Researcher: The target is the Cupin 2 conserved barrel domain protein from Desulfocurvibacter africanus.

Target sequence: MSESQEKASSRPGPSRKIVVLEDSFRVTEMTLPPGGEVRPHRHTWMTDVFYGLAGELLLKVEGQEAFRLACGASAEVRPGLLHGARNVGADEGRFLLVQHGGRYDFVEPSEDMAE

Starting minibinder: NTKEVIKKIFIKIFKLAYKHAKGYGDKKSYLKSVAKSMKKYLEENGDDEEVEEFYEKVEEILK

In silico complex, binder last:
Amino acid sequence: MSESQEKASSRPGPSRKIVVLEDSFRVTEMTLPPGGEVRPHRHTWMTDVFYGLAGELLLKVEGQEAFRLACGASAEVRPGLLHGARNVGADEGRFLLVQHGGRYDFVEPSEDMAE
Amino acid sequence: NTKEVIKKIFIKIFKLAYKHAKGYGDKKSYLKSVAKSMKKYLEENGDDEEVEEFYEKVEEILK
């Protein structure tokens, strides 16, 4: 039996609740338990906007200093930039993720190079 | 407080949706769908005052 299903990050992933789902405009409520992570990825066309709601969230964007996404804070990630998020606090983290301005895709660095 | 923060964020989000409406052939249908979905979320969070204020703004924009 292969162990491929267990090769993902050991950190727990986000819970997602869809708020808006349109072809070029998406809104998702994201919840991360303590120590949870949204793994590094990028979008070819869409811009991501993060709105902090609760918890101690750290947003990491390629080429930028890490940013704390506090309640009421926001951050924008331009298309093409590798980014991810972590809950570095002891409480549940919550944020809204808006994705807009193009077609949706989800690109992880290693999958593009698998050919 | 939290309710006020969420209301302000939702207004910003709808404005973003409005900016992208020109990428849709049927702007009105797209914006109504977005507003309906956002309204449903606000209702699930139990804030009738926020829902009414948000929807009043949506109706002004869609007239």

Modeller: All structures and outcomes here are computed, and none has been checked by experiment.

Researcher: Take S33N+Y41H, with the starting binder as the reference. In helix 2, Ser33 hydrogen-bonds to the target's Glu22. Tyr41 lies against the target's Lys17, Val19 and Glu29, hydrogen-bonding to the last.

Modeller: The prediction is essentially unchanged, so the reference stays. Asn33 only grazes Glu22, while His41 keeps the tyrosine's contacts, probably because it too is a ring with a polar group.

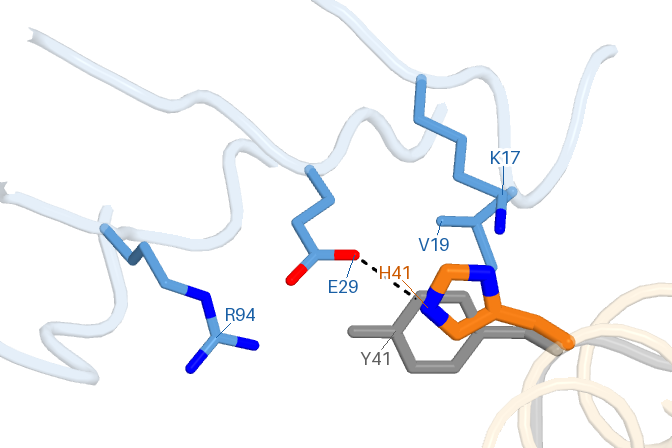
Y41H beside target Lys17, Val19 and Glu29, with the old side chain gray, the new one orange and target residues blue. Dashes in these pictures mark polar contacts in a single prediction; some don't hold up in repeat predictions, and the text doesn't count them.

Researcher: What about F10K+V34F? Phe10, in helix 1, rests on the target's Val19 and Leu96, and Val34, in helix 2, on its Val20.

Modeller: The modelled interface deteriorates sharply. Lys10 finds no lasting partner. Phe34 reaches target Val20, Phe25 and Val27, while binder Ile13 loses Phe25, among other rearrangements. A charge beside a hydrophobic patch, crowding by the new ring, or both could be responsible.

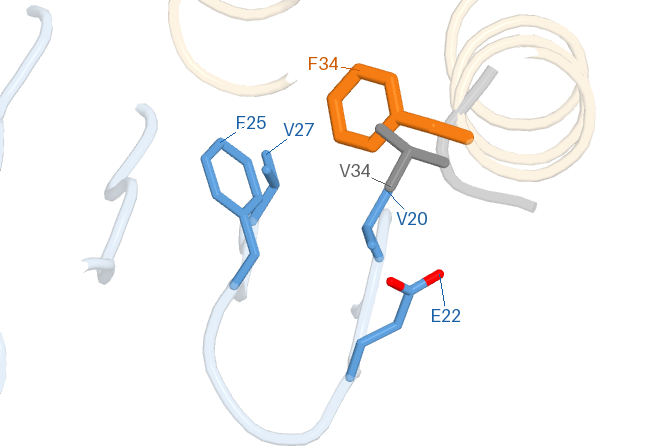
V34F with target Val20, Phe25 and Val27.

Researcher: In K12Q+S37K, Lys12 of helix 1 starts at the fringe of the target's Tyr51, and Ser37 of helix 2 against its Val20.

Modeller: This variant comes out level. Gln12 remains peripheral. Lys37 keeps the Val20 contact and forms a salt bridge with target Glu22, but binder Ser33 loses its hydrogen bond there, so one polar interaction may simply replace another.

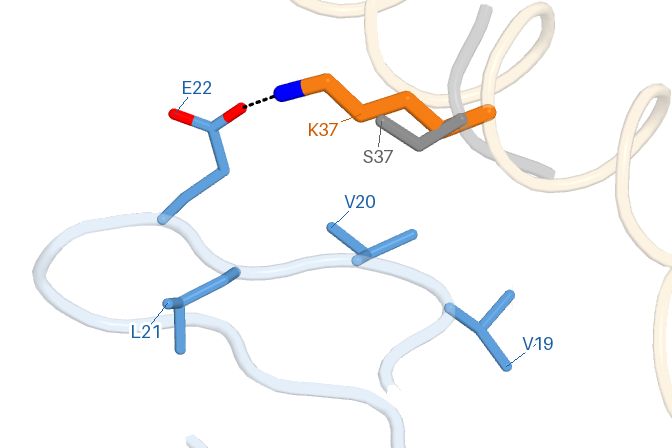
S37K with target Val20 and Glu22.

Researcher: How does L16I+Y41H fare? Leu16, in helix 1, touches the target's Phe25 and His100, and Tyr41 spans its Lys17, Val19 and Glu29.

Modeller: The model sees little difference. Ile16, an isomer of leucine, meets the same partners, and His41 again preserves the packing and the Glu29 hydrogen bond. Both look like conservative replacements.

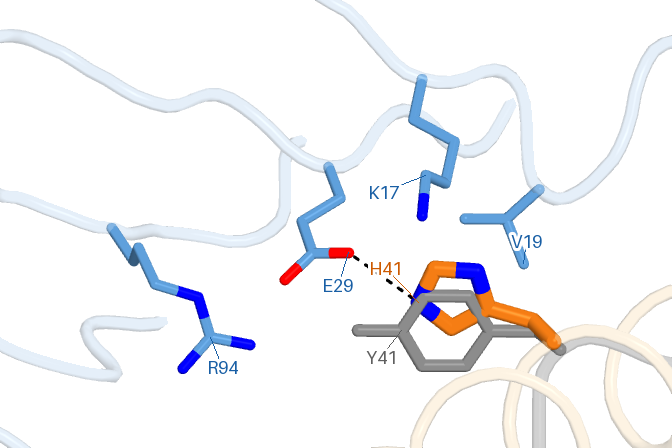
Y41H with target Lys17, Val19, Glu29 and Arg94.

Researcher: Consider I13Q+S37F. Ile13, in helix 1, nestles among the target's Phe25, Val27, Tyr51 and Val98, while Ser37 meets its Val20.

Modeller: That is expected to hurt badly, and the model cannot place the binder reliably. Glutamine would bring a polar amide into a hydrophobic pocket, and phenylalanine may be awkward in the serine's place. Their effects cannot be separated.

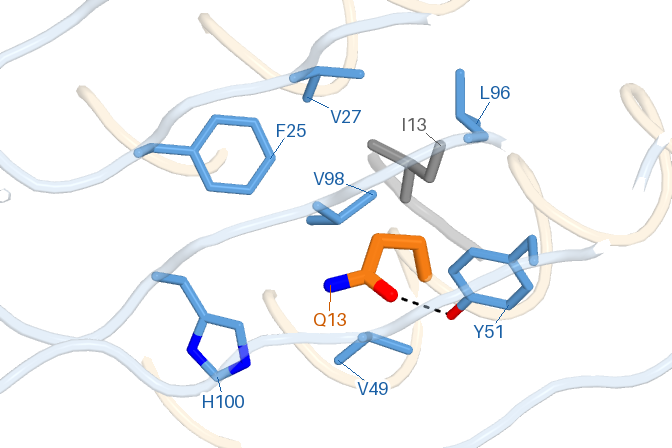
I13Q with target Phe25, Val27, Tyr51 and Val98.

Researcher: And K12L+Y30L? Lys12 skims the target's Tyr51, and Tyr30, in helix 2, leans on its Glu22 and Phe25.

Modeller: It comes out behind in the prediction. Leu12 still scarcely reaches Tyr51, Leu30 keeps Glu22 but loses Phe25, and binder His20 gains a hydrogen bond to target Ser24. These modest changes don't clearly explain the decline.

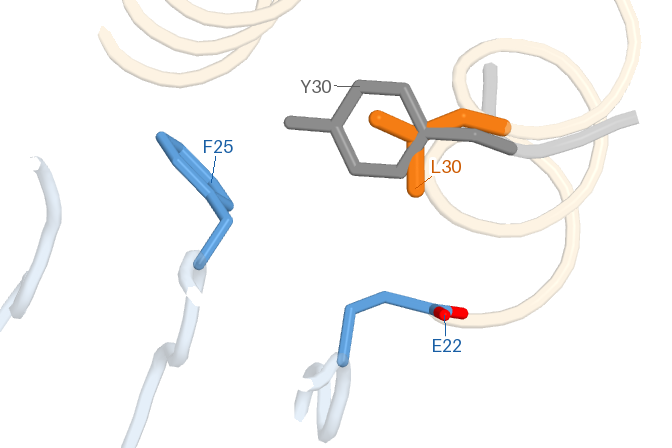
Y30L with target Glu22 and Phe25.

Researcher: Y24Q+M38L changes a loop tyrosine that hydrogen-bonds to the backbone of the target's Ser24, and a helix 2 methionine touching its Val20.

Modeller: The modelled interface holds steady. Gln24 gives up the hydrogen bond, which suggests that bond contributes little. Leu38 supplies a similar hydrophobic contact with Val20.

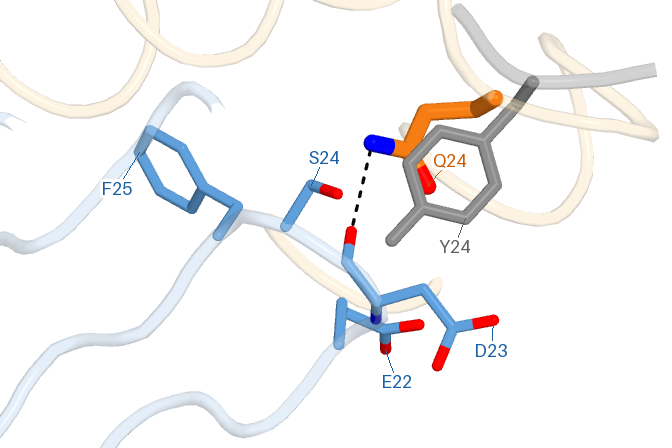
Y24Q with target Ser24 and its neighbours.

Researcher: What happens with H20Q+Y30G? His20, in helix 1, lies against the target's His100 and hydrogen-bonds to it. Tyr30 covers target Glu22 and Phe25.

Modeller: By the model, binding is about as likely as before. Gln20 hydrogen-bonds to target Ser24 and His100 and to the backbone of Ser24 and Gly101. Gly30 has no stable contact. Either the tyrosine is dispensable or the glutamine's bonds make up for it.

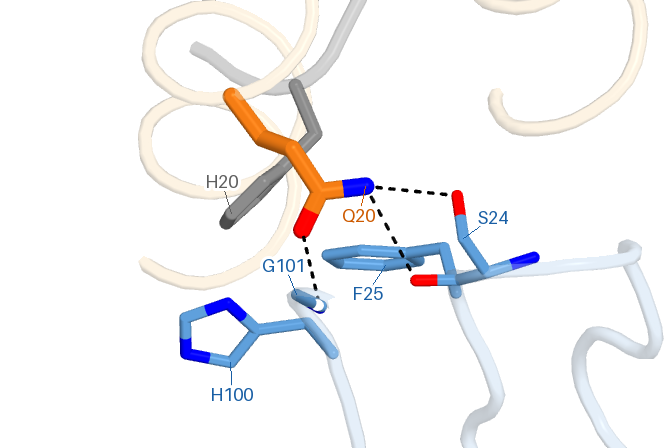
H20Q with target Ser24, His100 and Gly101.

Researcher: S37L+Y41M replaces the serine beside the target's Val20 and the tyrosine over its Lys17, Val19 and Glu29.

Modeller: This variant falls far behind in the prediction, with no dependable binding arrangement. Methionine lacks the ring and the Glu29 hydrogen bond that tyrosine and histidine both provide, which is a plausible cause. Leu37 may also contribute.

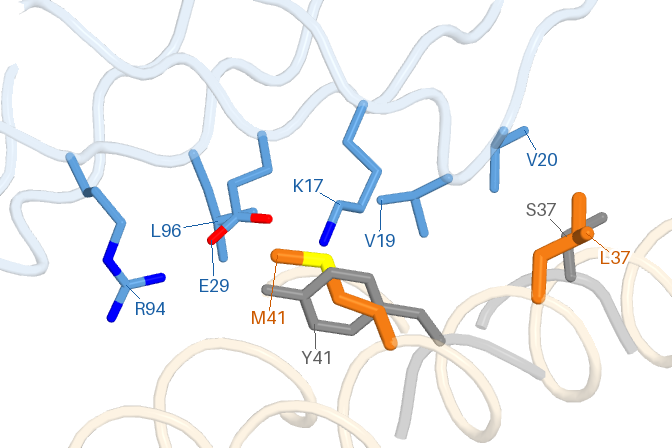
S37L+Y41M with target Lys17, Val19, Val20 and Glu29.

Researcher: In V5T+S37K, Val5 of helix 1 begins against the target's Cys71, and Ser37 against its Val20.

Modeller: The predicted effect is negligible. Threonine, shaped much like valine, keeps the Cys71 contact. Lys37 again pairs with target Glu22 as binder Ser33 lets go of it.

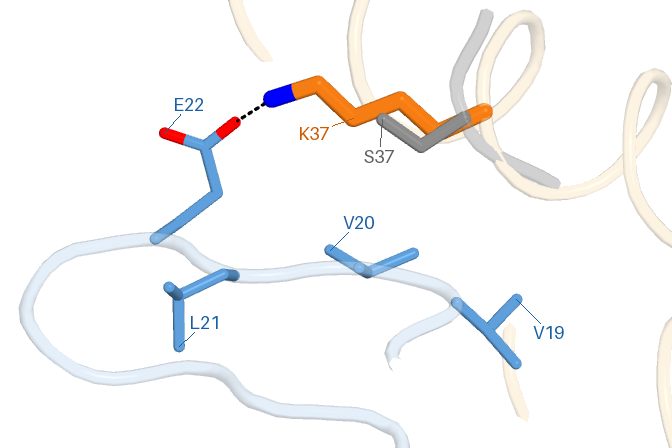
S37K beside target Val20 and Glu22.

Researcher: What of Y30K+Y41K? Tyr30 touches the target's Glu22 and Phe25, and Tyr41 its Lys17, Val19 and Glu29.

Modeller: The binder is less likely to bind, by the model. Lys30 makes no persistent contact. Lys41 keeps Val19 and forms a salt bridge with Glu29, but leaves Lys17. Binder Glu44 also loses its salt bridge to Lys17, and Ser37 its contact with target Val20. A flexible positive chain may suit Lys17 less than a flat ring does, though Lys30 could share the blame.

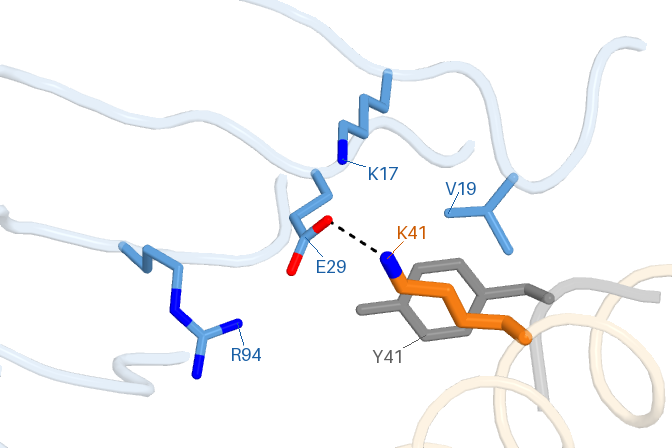
Y41K with target Lys17, Val19 and Glu29.

Researcher: S37V+M38D alters neighbouring helix 2 residues that both touch the target's Val20.

Modeller: The modelled interface deteriorates severely, and the binder's placement becomes uncertain. Aspartate would put a charge against a hydrophobic side chain, where methionine and leucine are both accepted. Valine is also a poor helix former, so either mutation could matter.

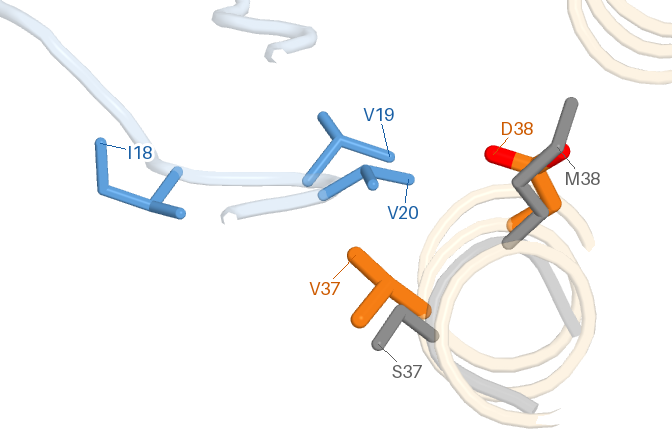
S37V+M38D laid onto the reference's pose, with target Ile18, Val19 and Val20.

Researcher: How about I6Y+Y30Q? Ile6, in helix 1, hardly reaches the target's Leu53, and Tyr30 rests on its Glu22 and Phe25.

Modeller: It ties with the reference in the prediction. Tyr6 settles against Leu53, while Gln30 only brushes target Glu22 and Asp23. Binder Leu16 trades target His100 for Val49, and Lys12 and Val34 gain contact with target Tyr51 and Glu22 respectively. Gains and losses may cancel.

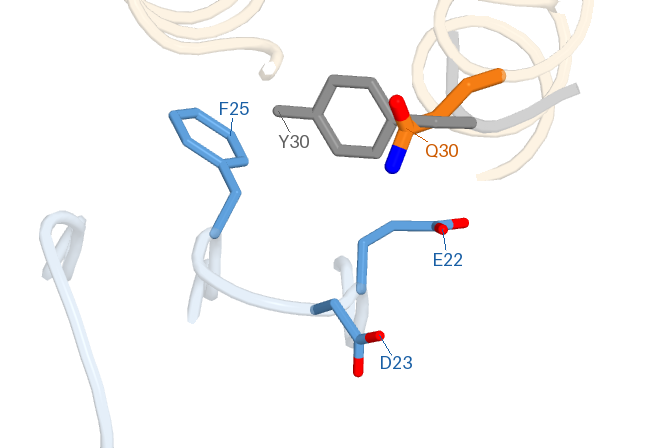
Y30Q with target Glu22, Asp23 and Phe25.

Researcher: F10I+Y24E changes the ring on the target's Val19 and Leu96, and the tyrosine bonded to its Ser24 backbone.

Modeller: Little changes in the predicted outcome. Ile10 is barely in reach of Leu96, and Glu24 of Ser24. However, binder Tyr41 now meets Leu96, and Asn45 hydrogen-bonds to target Arg94, perhaps compensating. Position 10 apparently can manage with a smaller hydrophobic residue.

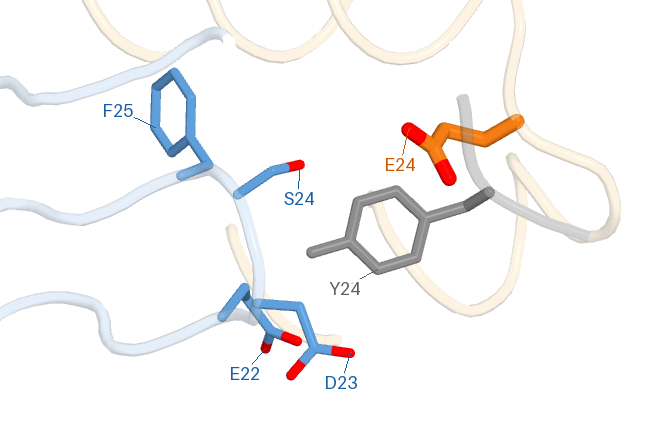
Y24E with target Ser24 and its neighbours.

Researcher: Take H20R+S37K. His20 touches and hydrogen-bonds to the target's His100, and Ser37 sits against its Val20.

Modeller: The modelled interface improves, and this variant becomes the reference. Arg20 keeps both interactions with His100 and extends to target Gly101. Lys37 keeps Val20 and takes over Glu22 from binder Ser33. Since the earlier S37K variants are neutral, arginine's longer reach is a likely contributor, but it is never tested alone.

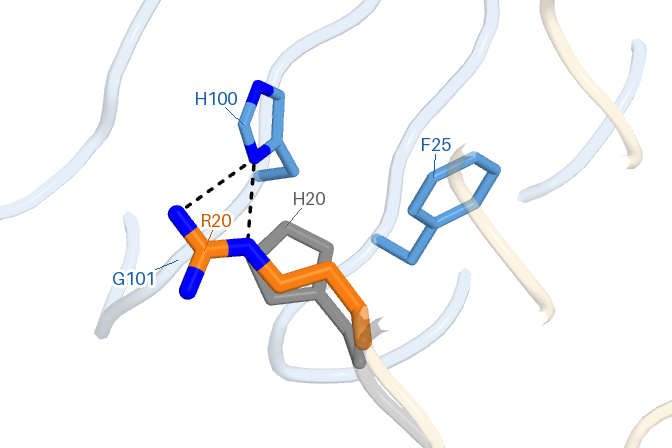
H20R with target Phe25, His100 and Gly101.

Researcher: On that reference, what does I6D+L16V do? Ile6 is at the edge of the target's Leu53, and Leu16 against its Phe25 and His100.

Modeller: It is expected to hurt. Asp6 has no regular partner. Val16 retains Phe25 and His100, but binder Ile13 loses target Val27. The shorter valine may loosen the packing around the pocket, or the aspartate's charge may be unwelcome near Leu53.

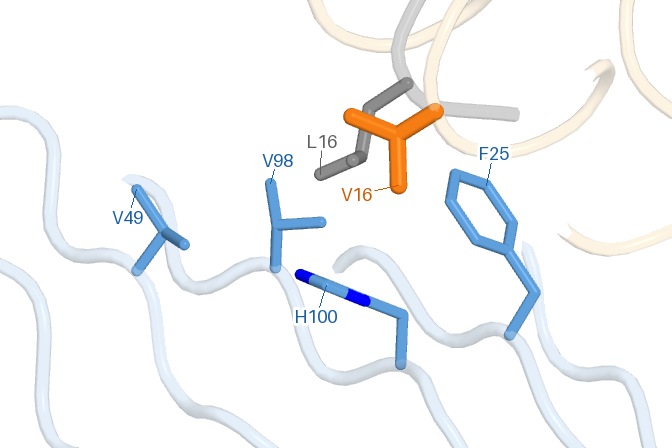
L16V with target Phe25, Val98 and His100.

Researcher: And T2L+L16I? Thr2, at the start of helix 1, has no lasting target contact, while Leu16 meets the target's Phe25 and His100.

Modeller: This one comes out ahead in the prediction and is the new reference. Leu2 reaches target Leu53, Ile16 keeps the leucine's partners, and binder Asn45 gains a hydrogen bond to target Arg94. L16I is neutral alongside Y41H, so the added hydrophobic contact at position 2 is a plausible source of the gain, though not an isolated one.

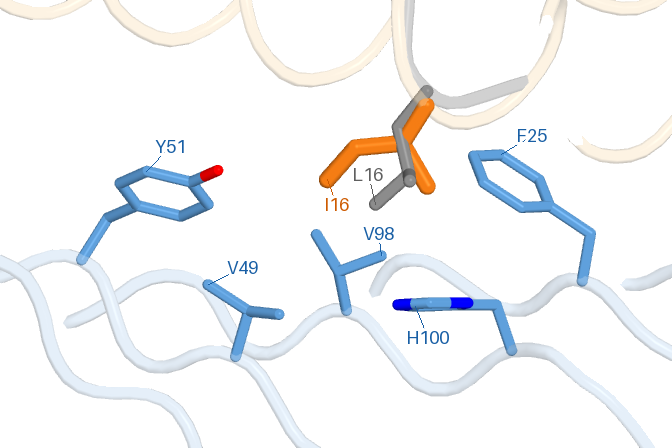
L16I with target Phe25, Val98 and His100.

Researcher: Y30F+K57A changes Tyr30, which now touches only the target's Glu22, and Lys57, in helix 3 away from the interface.

Modeller: The prediction neither rises nor falls appreciably, so the reference stays. Ala57 remains out of contact. Phe30 meets Glu22 and target Phe25, binder Val34 also reaches Phe25, and Tyr24 and Ser33 regain their original hydrogen bonds. The contacts don't explain why these additions bring no benefit.

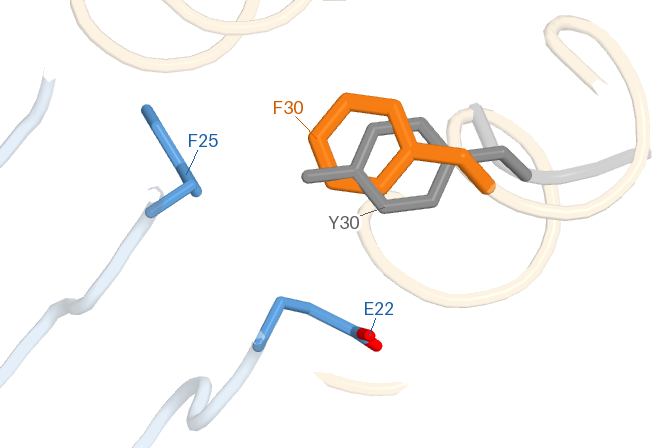
Y30F with target Glu22 and Phe25.

Researcher: What about I9N+A17D? In helix 1, Ile9 rests on the target's Tyr51, and Ala17 on its Phe25.

Modeller: The variant is much less likely to bind, by the model, and the binder shifts. Asn9 still touches Tyr51, and Asp17 meets Phe25 and hydrogen-bonds to target His100. Binder Val5 loses target Cys71, and Phe10 leaves Val19 and Leu96 for Phe25. Polar groups against aromatic surfaces probably disturb the helix's fit more than a hydrogen bond can repay.

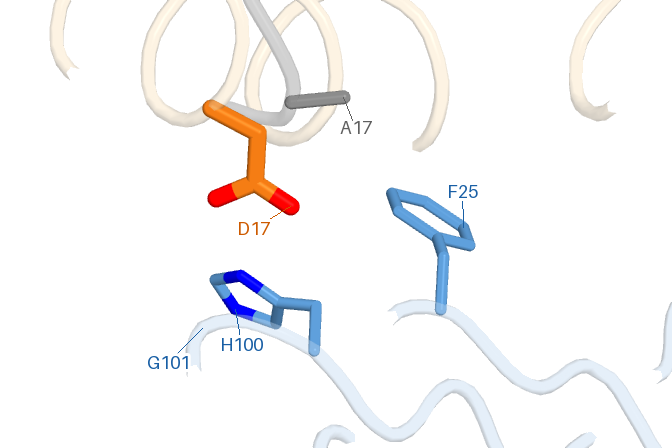
A17D with target Phe25, His100 and Gly101, the old binder laid onto the new pose.

Researcher: Which design is best overall?

Modeller: The one carrying T2L+L16I+H20R+S37K. It comes out far ahead of the start, with a confidently predicted interface.

Its sequence: NLKEVIKKIFIKIFKIAYKRAKGYGDKKSYLKSVAKKMKKYLEENGDDEEVEEFYEKVEEILK

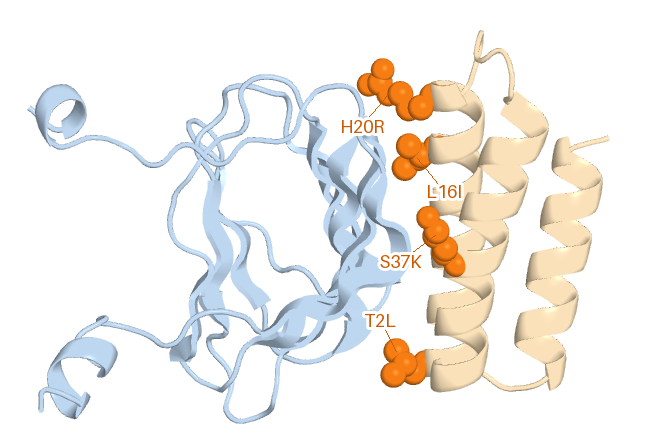
The whole final complex, with the target pale blue, the binder pale orange and side chains that differ from the start as orange spheres.

Researcher: What does this target want from a binder?

Modeller: The predictions favor a hydrophobic helix face laid across the target's strands. Binder Ile13 sits at its centre, among target Phe25, Val27, Tyr51 and Val98. Around it are Ile9 on Tyr51, Phe10 on Val19 and Leu96, leucine or isoleucine at 16, and a small Ala17 on Phe25. Binder Leu2, Val5 and Ile6 extend that face to target Leu53 and Cys71.

Polar groups are favored around the rim. Binder position 20 suits a hydrogen-bonding side chain for target His100, with arginine in the best design. Lys37 pairs with target Glu22, Glu44 with Lys17, and Asn45 with Arg94. Position 41 suits a ring that can hydrogen-bond to target Glu29, either tyrosine or histidine, while 34 and 38 suit moderate hydrophobic side chains near target Val20. Binder positions 24 and 33 look forgiving, and results at 12 and 30 are mixed.

The predictions argue against charges or amides at binder positions 6, 9, 10, 13, 17 and 38, a bulky ring at 34, valine at 16, hydrophobic replacements at 37, and losing the ring at 41. Each warning comes from paired mutations, so the individual culprits remain uncertain.